# Substitutions in a nanobody against a Rad60/SUMO-like protein

The target is a Rad60/SUMO-like domain-containing protein from the IRL clade, possibly just one domain of it: MSNMASNDDKLASKGKSLVKAEDDGIVYVKISIKGLDGRELFFKVNQDKFLVRAFKKYCEEMELEYHTMQFLLDDGQRIRGEHQTPKMLNVENGAEITAANPQTGGGGPTL

The starting binder is a nanobody (VHH): QVQLQESGGGLVQAGGSLRLSCAASGNISIIGRMGWYRQAPGKEREFVAAIFSNDIIFYADSVKGRFTISRDNAKNTVYLQMNSLKPEDTAVYYCASLRRNYWGQGTQVTVSS

Modelled complex:
């Protein structure tokens, strides 16, 4: 996924989008992954595939160690990337997932 | 229109405390992901603290134990309590609504030694 740039624009604020199968019969969801440092990448992901591939790609591009990172929904729920798909999490087009390193953060219950 | 408005910055001696406030106006709710960032002259903006709607909180290592993020949903306001301030904390502090990518204008915090 290229760094599509429009990371600050209306993508996150649109929030809701109708999801349709494309010509290959696969339903894709467009998401963003954004670090707490503000670095953001956009992904077009198969709604039936585990999110781990996108998470690892984000870490690779951002020079982060995948296993040091948490990926969170808007409400702070942690995503288990090896076990959860966009469909399972009811993730829609325009969803933004937060990448956070618990070693640099984590007030509340985790610290 | 919609605004995030920071207040509470100022000049303080090392070891002192400040409390920043971020009031959301218009139809903006602070229930979503909110954060504080800072930028010192000549440096890139850096993360300070974030709070999610389920009250999960993250801090930068440099402020953990000294800063506390909180919010008051009734006042539609997010706070940053800054204790044990150091000269390295000198910066313009920005409040942000992270999902909607809204930013305040910033408030200056200057910590003198």
């Amino acid at each position: 996924m290229s760094n599509m740039a429009s990371n600050d624009d209306k993508l996150a604020s649109k929030g809701k989008s109708l999801v349709k199968a494309e010509d290959d019969g696969i339903v894709y969801v467009k998401i963003s992954i954004k670090g707490l440092d503000g670095r953001e990448l956009f992904f077009k992901v198969n709604q039936d595939k585990f999110l781990v591939r996108a998470f690892k790609k984000y870490c690779e591009e951002m020079e982060l160690e995948y296993h040091t990172m948490q990926f969170l929904l808007d409400d702070g729920q942690r995503i288990r990337g090896e076990h959860q798909t966009p469909k399972m999490l009811n993730v829609e087009n325009g969803a933004e997932i937060t990448a956070a390193n618990p070693q640099t953060g984590g007030g509340g219950p985790t610290l | 229109q919609v605004q995030l408005q920071e207040s509470g910055g100022g000049l303080v001696q090392a070891g002192g405390s400040l409390r920043l406030s971020c009031a959301a106006s218009g139809n903006i709710s602070i229930i979503g992901r909110m954060g504080w960032y800072r930028q010192a002259p000549g440096k890139e903006r850096e993360f300070v603290a974030a709070i999610f709607s389920n009250d999960i909180i993250f801090y930068a290592d440099s402020v953990k134990g000294r800063f506390t993020i909180s919010r008051d949903n009734a006042k539609n306001t997010v706070y940053l309590q800054m204790n044990s301030l150091k000269p390295e904390d000198t910066a313009v502090y920005y409040c942000a609504s992270l999902r909607r990518n809204y930013w305040g204008q910033g408030t200056q915090v200057t910590v003198s030694s």

The site combines target strand residues, including L72, E96, T98 and A100, with loops carrying L36, the acidic D74–D75–G76 stretch and N101 to G105. The nanobody meets it with framework residues and its binding loops, CDR1, CDR2 and CDR3. Numbering runs sequentially along each chain, not by an antibody scheme.

All structures and binding changes here are computed predictions, not experimental observations. Each round makes its substitutions in the running best, initially the starting nanobody.

## Round 1

What do F52→H in CDR2 and R99→N in CDR3 do together?

Prediction: The pair is predicted to weaken binding greatly and is dropped. Binder F52 lies against target L72, D75, G76 and T98, while binder R99 forms a salt bridge with target D74. The substitutions make the ring more polar and remove the charge, but the model cannot place the variant reliably, and neither can be blamed alone.

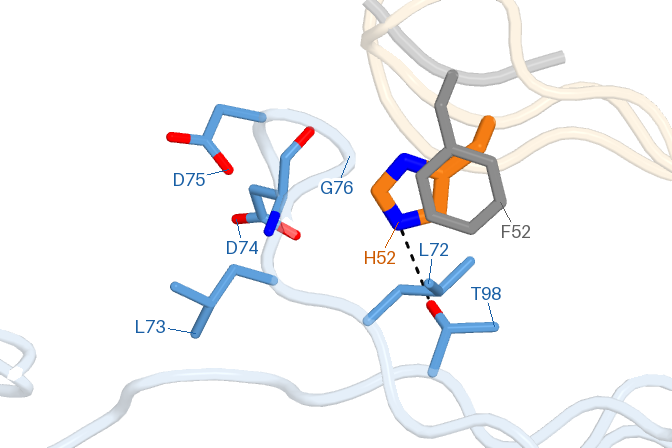
F52→H, with the old side chain gray, the new one orange and target residues, including L72, D75, G76 and T98, blue. The close-ups each come from a single predicted structure, whose polar contacts are dashed; the discussion ignores those that don't recur across predictions.

## Round 2

How does R33→K in CDR1 affect binding?

Prediction: Predicted binding is improved, and K33 joins the running best. Like arginine, the lysine forms salt bridges with target D74 and E96 and a hydrogen bond to target T98. A positive charge suits this acidic patch, but the matching contacts do not explain lysine's advantage.

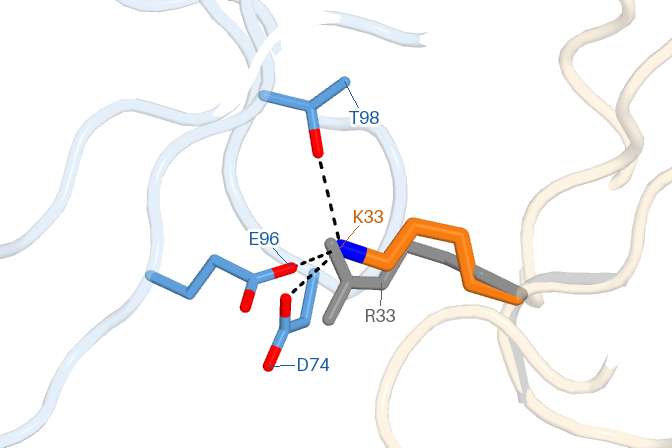
R33→K beside target D74, E96 and T98, with the old binder laid onto the new pose.

## Round 3

What follows from combining N54→D and F58→H in CDR2?

Prediction: Predicted binding is sharply reduced, so neither is kept. Binder N54 hydrogen-bonds to the backbone of target D75 and G76, and binder F58 rests on target L36, L72, A100 and P102. The variant has no dependable pose. A negative charge beside an acidic loop could be responsible, as could a polar ring on a nonpolar surface.

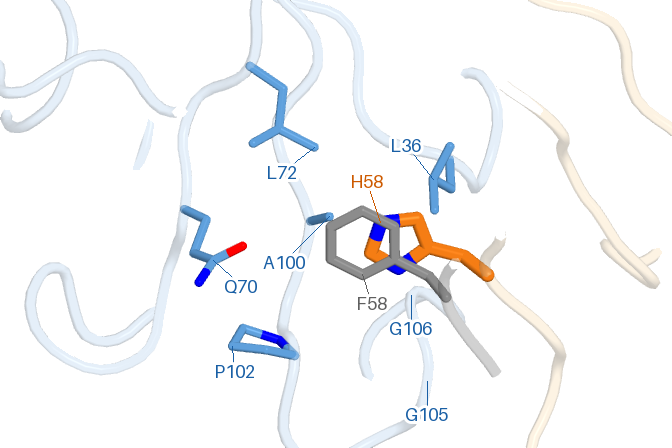
F58→H among target residues including L36, L72, A100 and P102.

## Round 4

What is the effect of Y59→W in CDR2?

Prediction: Tryptophan is predicted to weaken binding, and Y59 stays. The tyrosine only grazes target T104 and G105, and its replacement makes no lasting target contact. The larger ring may be awkward to accommodate, though such faint contacts explain little.

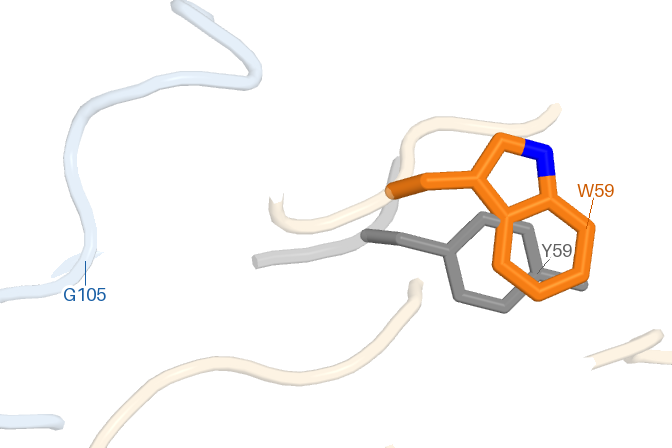
Y59→W near target G105.

## Round 5

How does the binder fare with N54→L in CDR2?

Prediction: Predicted binding is reduced, and the substitution is discarded. Leucine keeps the backbone-to-backbone hydrogen bond with target D75, but its hydrocarbon side chain cannot reproduce asparagine's bonds to the D75 and G76 backbone. Binder F58 also loses contact with target P102. New packing, of leucine against target Q77 and binder I56 against target G76, apparently does not compensate.

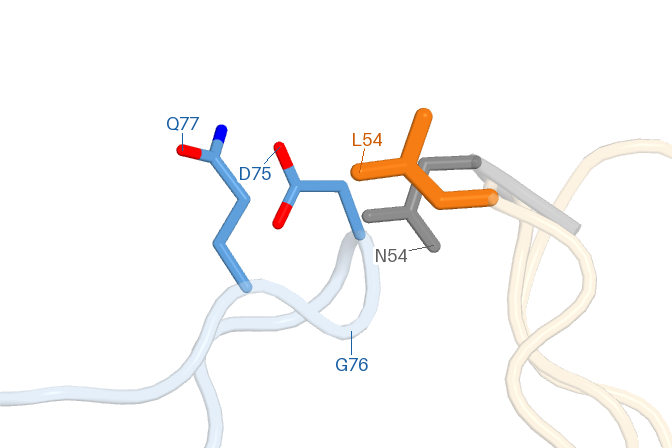
N54→L beside target D75, G76 and Q77.

## Round 6

What does N54→Y do at the same position?

Prediction: It is predicted to weaken binding severely, so N54 remains. No reliable pose emerges from which to read new contacts. A bulky ring probably cannot fit against the target's D75–G76 backbone as the compact amide does.

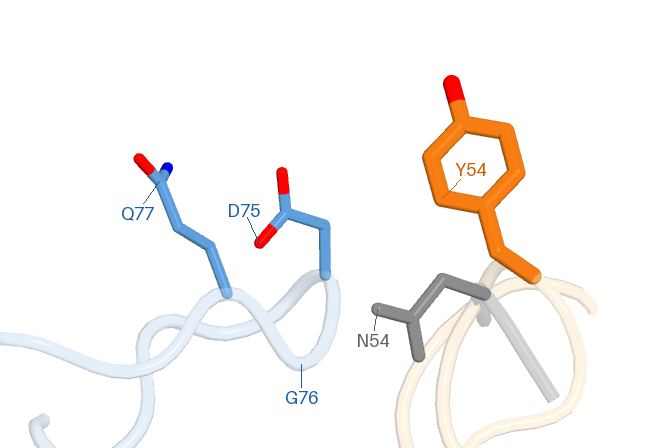
N54→Y beside target D75, G76 and Q77.

## Round 7

What happens with Y59→A in CDR2?

Prediction: Predicted binding is essentially unchanged, and the running best keeps Y59. A glancing contact with target G107 replaces those with T104 and G105. Taken with round 4, this suggests that the ring contributes little, although enlarging it can carry a cost.

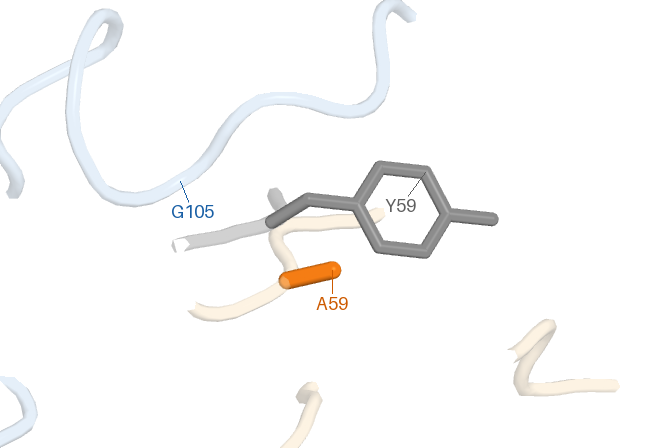
Y59→A near target G105.

## Round 8

How do A50→V in CDR2 and R99→F in CDR3 perform together?

Prediction: They are predicted to weaken binding and are not retained. Valine packs against target L36, which alanine only brushes. Phenylalanine still touches target D74, but gives up arginine's salt bridges to target D74 and E96 and its hydrogen bond to the target G94 backbone. Crowding by valine or a poorly suited ring could explain the result; this round cannot separate them.

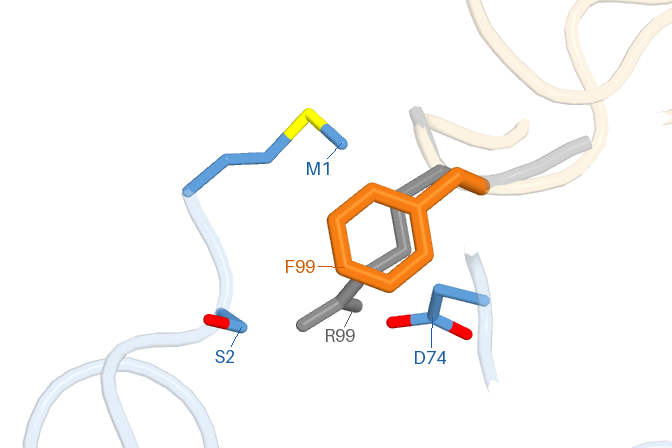
R99→F with target M1, S2 and D74, the old binder laid onto the new pose.

## Round 9

What does R99→V in CDR3 do alone?

Prediction: Predicted binding stays about level, and R99 is retained. Valine touches target D74 but makes none of arginine's salt bridges or its hydrogen bond. Those interactions therefore seem dispensable, and lost charge alone is unlikely to explain round 8.

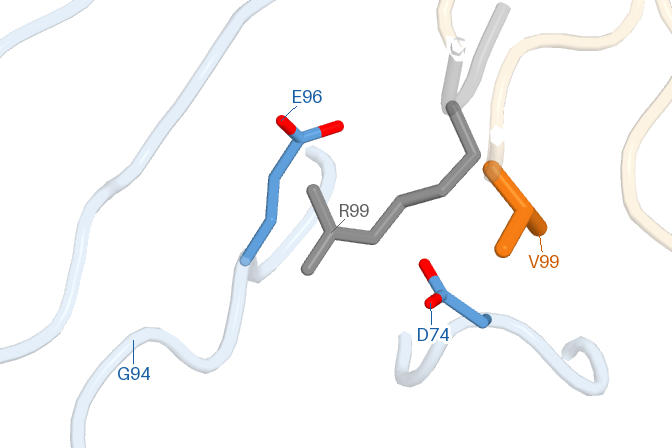
R99→V near target D74, G94 and E96.

## Round 10

How does G32→L in CDR1 affect binding?

Prediction: Predicted binding is greatly improved, and L32 enters the running best. Glycine has no stable target contact, whereas leucine packs against target D74. Binder K33 now packs there too, and trades its salt bridge with target E96 for a hydrogen bond to that residue's backbone. The backbone of binder R100 also gains a hydrogen bond to E96. Leucine may fill unused space and restrain a flexible loop, helping nearby residues settle against the target.

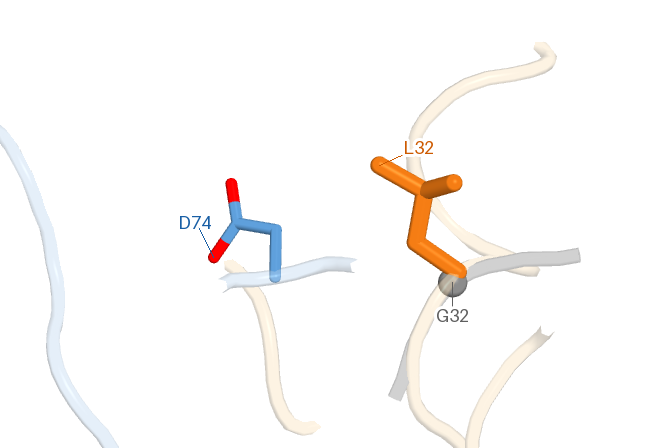
G32→L beside target D74, with the old binder laid onto the new pose.

## Round 11

What follows from S53→G in CDR2?

Prediction: This is predicted to weaken binding substantially, so S53 stays. Serine hydrogen-bonds to the backbone of target D75, while glycine merely skims that loop. Binder F52 also loses its packing with target D75, binder N54 its bond to target G76, and binder F58 its contact with target N101. Removing the hydroxyl and adding flexibility may loosen CDR2 as a whole.

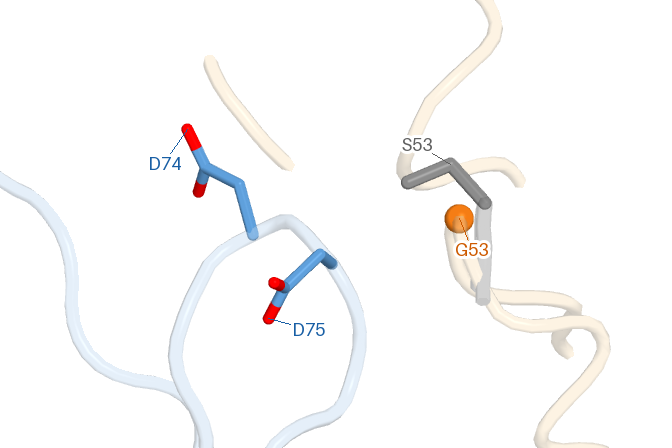
S53→G beside target D74 and D75.

## Round 12

What is the combined effect of D55→G in CDR2 and R100→G in CDR3?

Prediction: The pair is predicted to strengthen binding, and both are carried forward. Binder position 55 has no persistent target contact before or after. At binder position 100, the backbone keeps its hydrogen bond to target E96 and adds one to target K34. Glycine may let CDR3 approach that strand, and removing D55 may ease repulsion from the acidic loop, but neither effect is isolated.

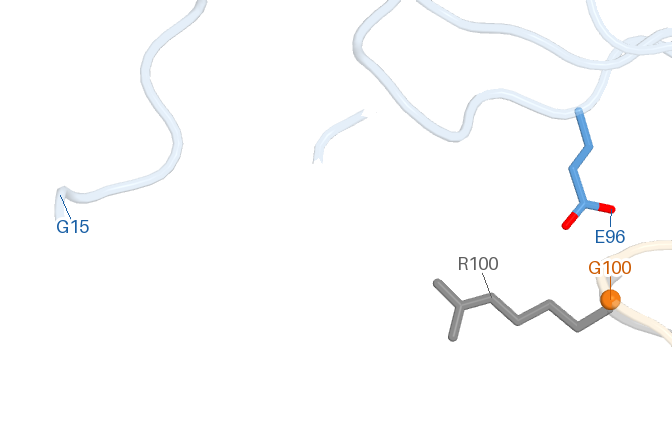
R100→G with target G15 and E96.

## Round 13

How does the binder respond to I56→V in CDR2?

Prediction: There is no appreciable change in predicted binding, and I56 remains. Either side chain only brushes target G76, so isoleucine's extra carbon appears to matter little.

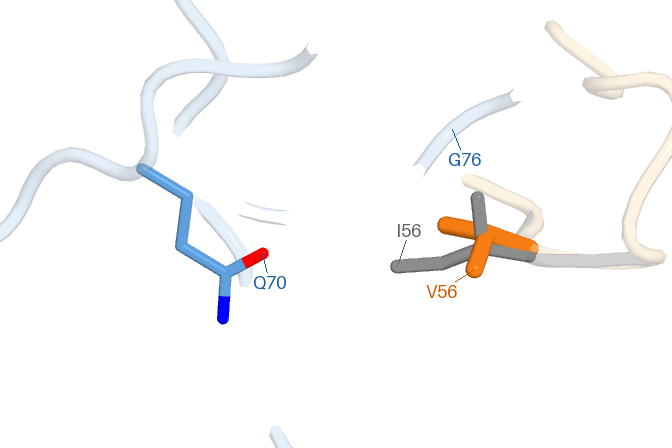
I56→V near target Q70 and G76.

## Round 14

What does F58→I in CDR2 do?

Prediction: Predicted binding is reduced, and F58 is kept. Phenylalanine spans target L36, L72, A100, N101 and P102, while isoleucine reaches only L36. Binder framework residue K64 also loses its hydrogen bond to the target Q103 backbone. This patch seems to need the ring's breadth as well as its nonpolar character.

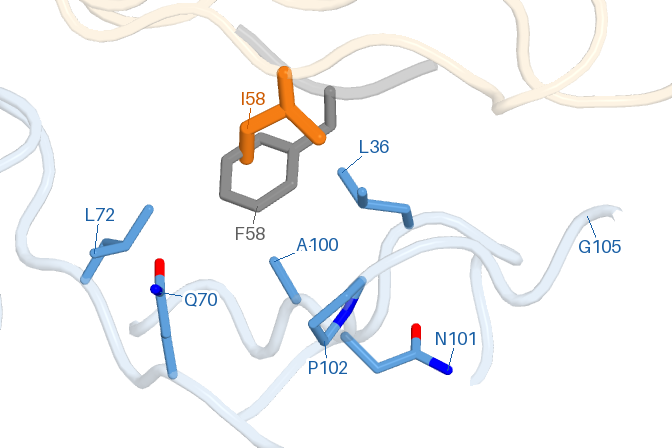
F58→I among target residues including L36, L72, A100, N101 and P102.

## Round 15

What happens with I30→T in CDR1?

Prediction: Predicted binding is about the same, so the running best stands. Neither residue holds a contact with the target, which fits a tolerance for different chemistry here. Elsewhere, the backbone of binder L98 gains a hydrogen bond to target K34 without evident benefit.

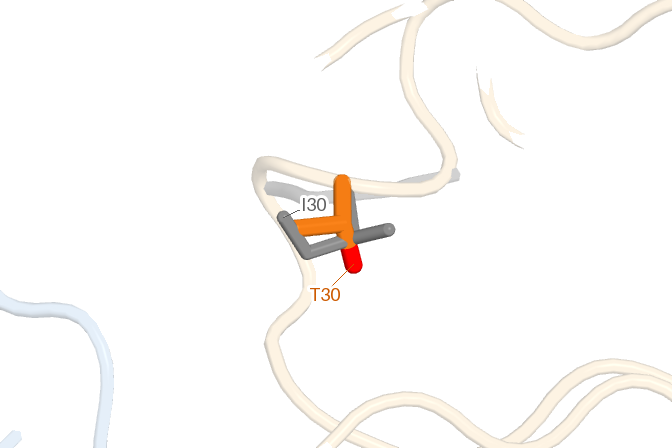
I30→T, with the old binder laid onto the new pose and no target residue close enough to draw.

## Round 16

How do F52→L and Y59→H in CDR2 fare together?

Prediction: Predicted binding is strongly reduced, and both are dropped. Leucine retains target L72 but loses the ring's contacts with target D75, G76 and T98. Histidine, like tyrosine, grazes target T104 and G105. Binder N54 loses its backbone-to-backbone bond with target D75, and the bond to target K34 passes from binder G100 to L98. The lost packing points toward F52→L, although the pairing leaves that unproven.

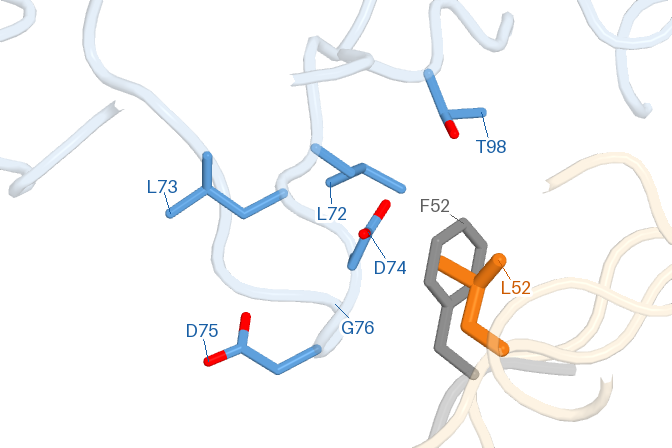
F52→L among target residues including L72, D75, G76 and T98.

## Round 17

What is the effect of I57→L in CDR2?

Prediction: The exchange leaves predicted binding much as it is and is not adopted. These side chains are similar in size and chemistry, and neither steadily touches the target.

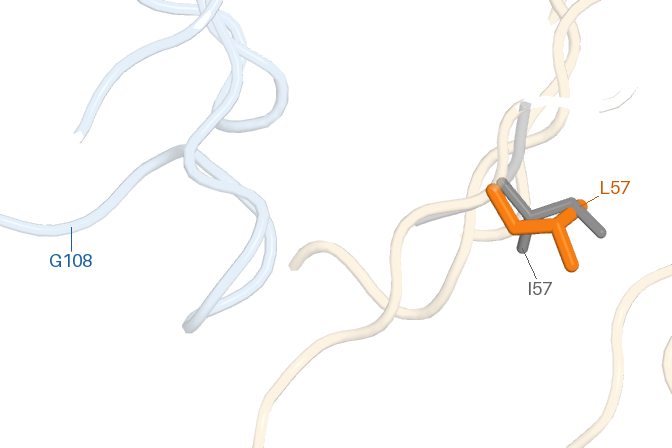
I57→L with target G108.

## Round 18

What does F52→S in CDR2 do alone?

Prediction: Serine is predicted to weaken binding greatly, so F52 stays. The model finds no trustworthy placement for the variant. A small polar side chain presumably cannot cover target L72, D75, G76 and T98 as the ring does, consistent with the paired substitutions in rounds 1 and 16.

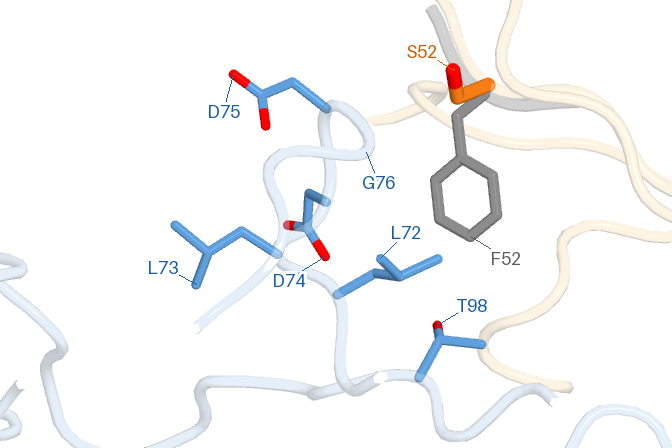
F52→S near target L72, D75, G76 and T98, with the variant laid onto the earlier design's pose.

## Round 19

How does N54→H in CDR2 affect binding?

Prediction: Predicted binding is much reduced, and N54 is kept. Histidine preserves the packing and backbone-to-backbone bond with target D75, but loses the side-chain bonds to the target backbone and the packing against target G76. Polarity alone seems insufficient; asparagine's size and geometry probably matter.

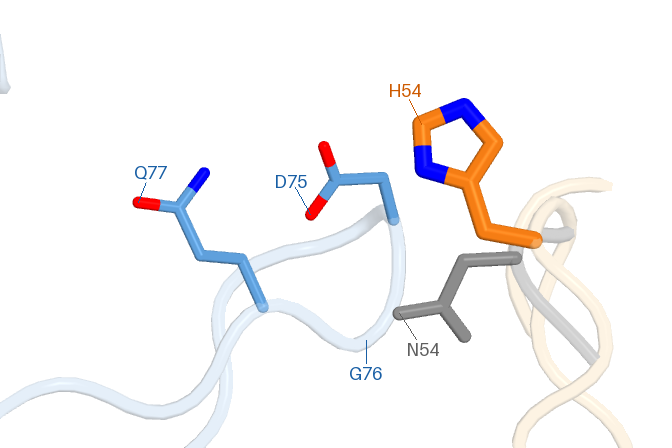
N54→H beside target D75, G76 and Q77.

## What this target wants

The best design overall carries G32→L, R33→K, D55→G and R100→G, and its predicted binding is greatly improved over the start. Its interface is modelled with confidence.

Final sequence: QVQLQESGGGLVQAGGSLRLSCAASGNISIILKMGWYRQAPGKEREFVAAIFSNGIIFYADSVKGRFTISRDNAKNTVYLQMNSLKPEDTAVYYCASLRGNYWGQGTQVTVSS

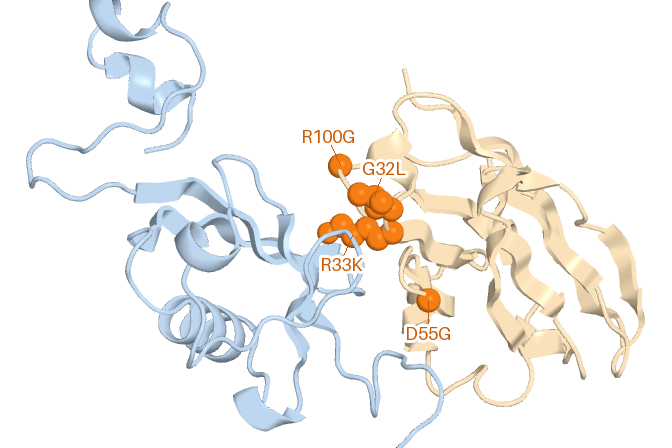
The final complex, with the target pale blue, the binder pale orange and side chains that differ from the start as orange spheres.

The predictions favor close packing around the target's D74–G76 loop. In CDR1, that means leucine at 32 against target D74, and lysine at 33 bonding to target D74, E96 and T98. In CDR2, they favor small hydrogen-bonding residues, S53 and N54, against the loop's backbone, and broad nonpolar rings, F52 and F58, over target L72 and the surrounding surface. Glycines at binder positions 55 and 100 are favored as a pair. Framework residues Y37, F47 and K64 also contact the target but are untested.

The predictions argue against shrinking either CDR2 phenylalanine, putting glycine at binder position 53, replacing N54 or introducing tryptophan at 59. Binder positions 30, 56 and 57 tolerate the substitutions tried, as do 59 with alanine and 99 with valine, so even a salt bridge in a modelled interface need not add to predicted binding.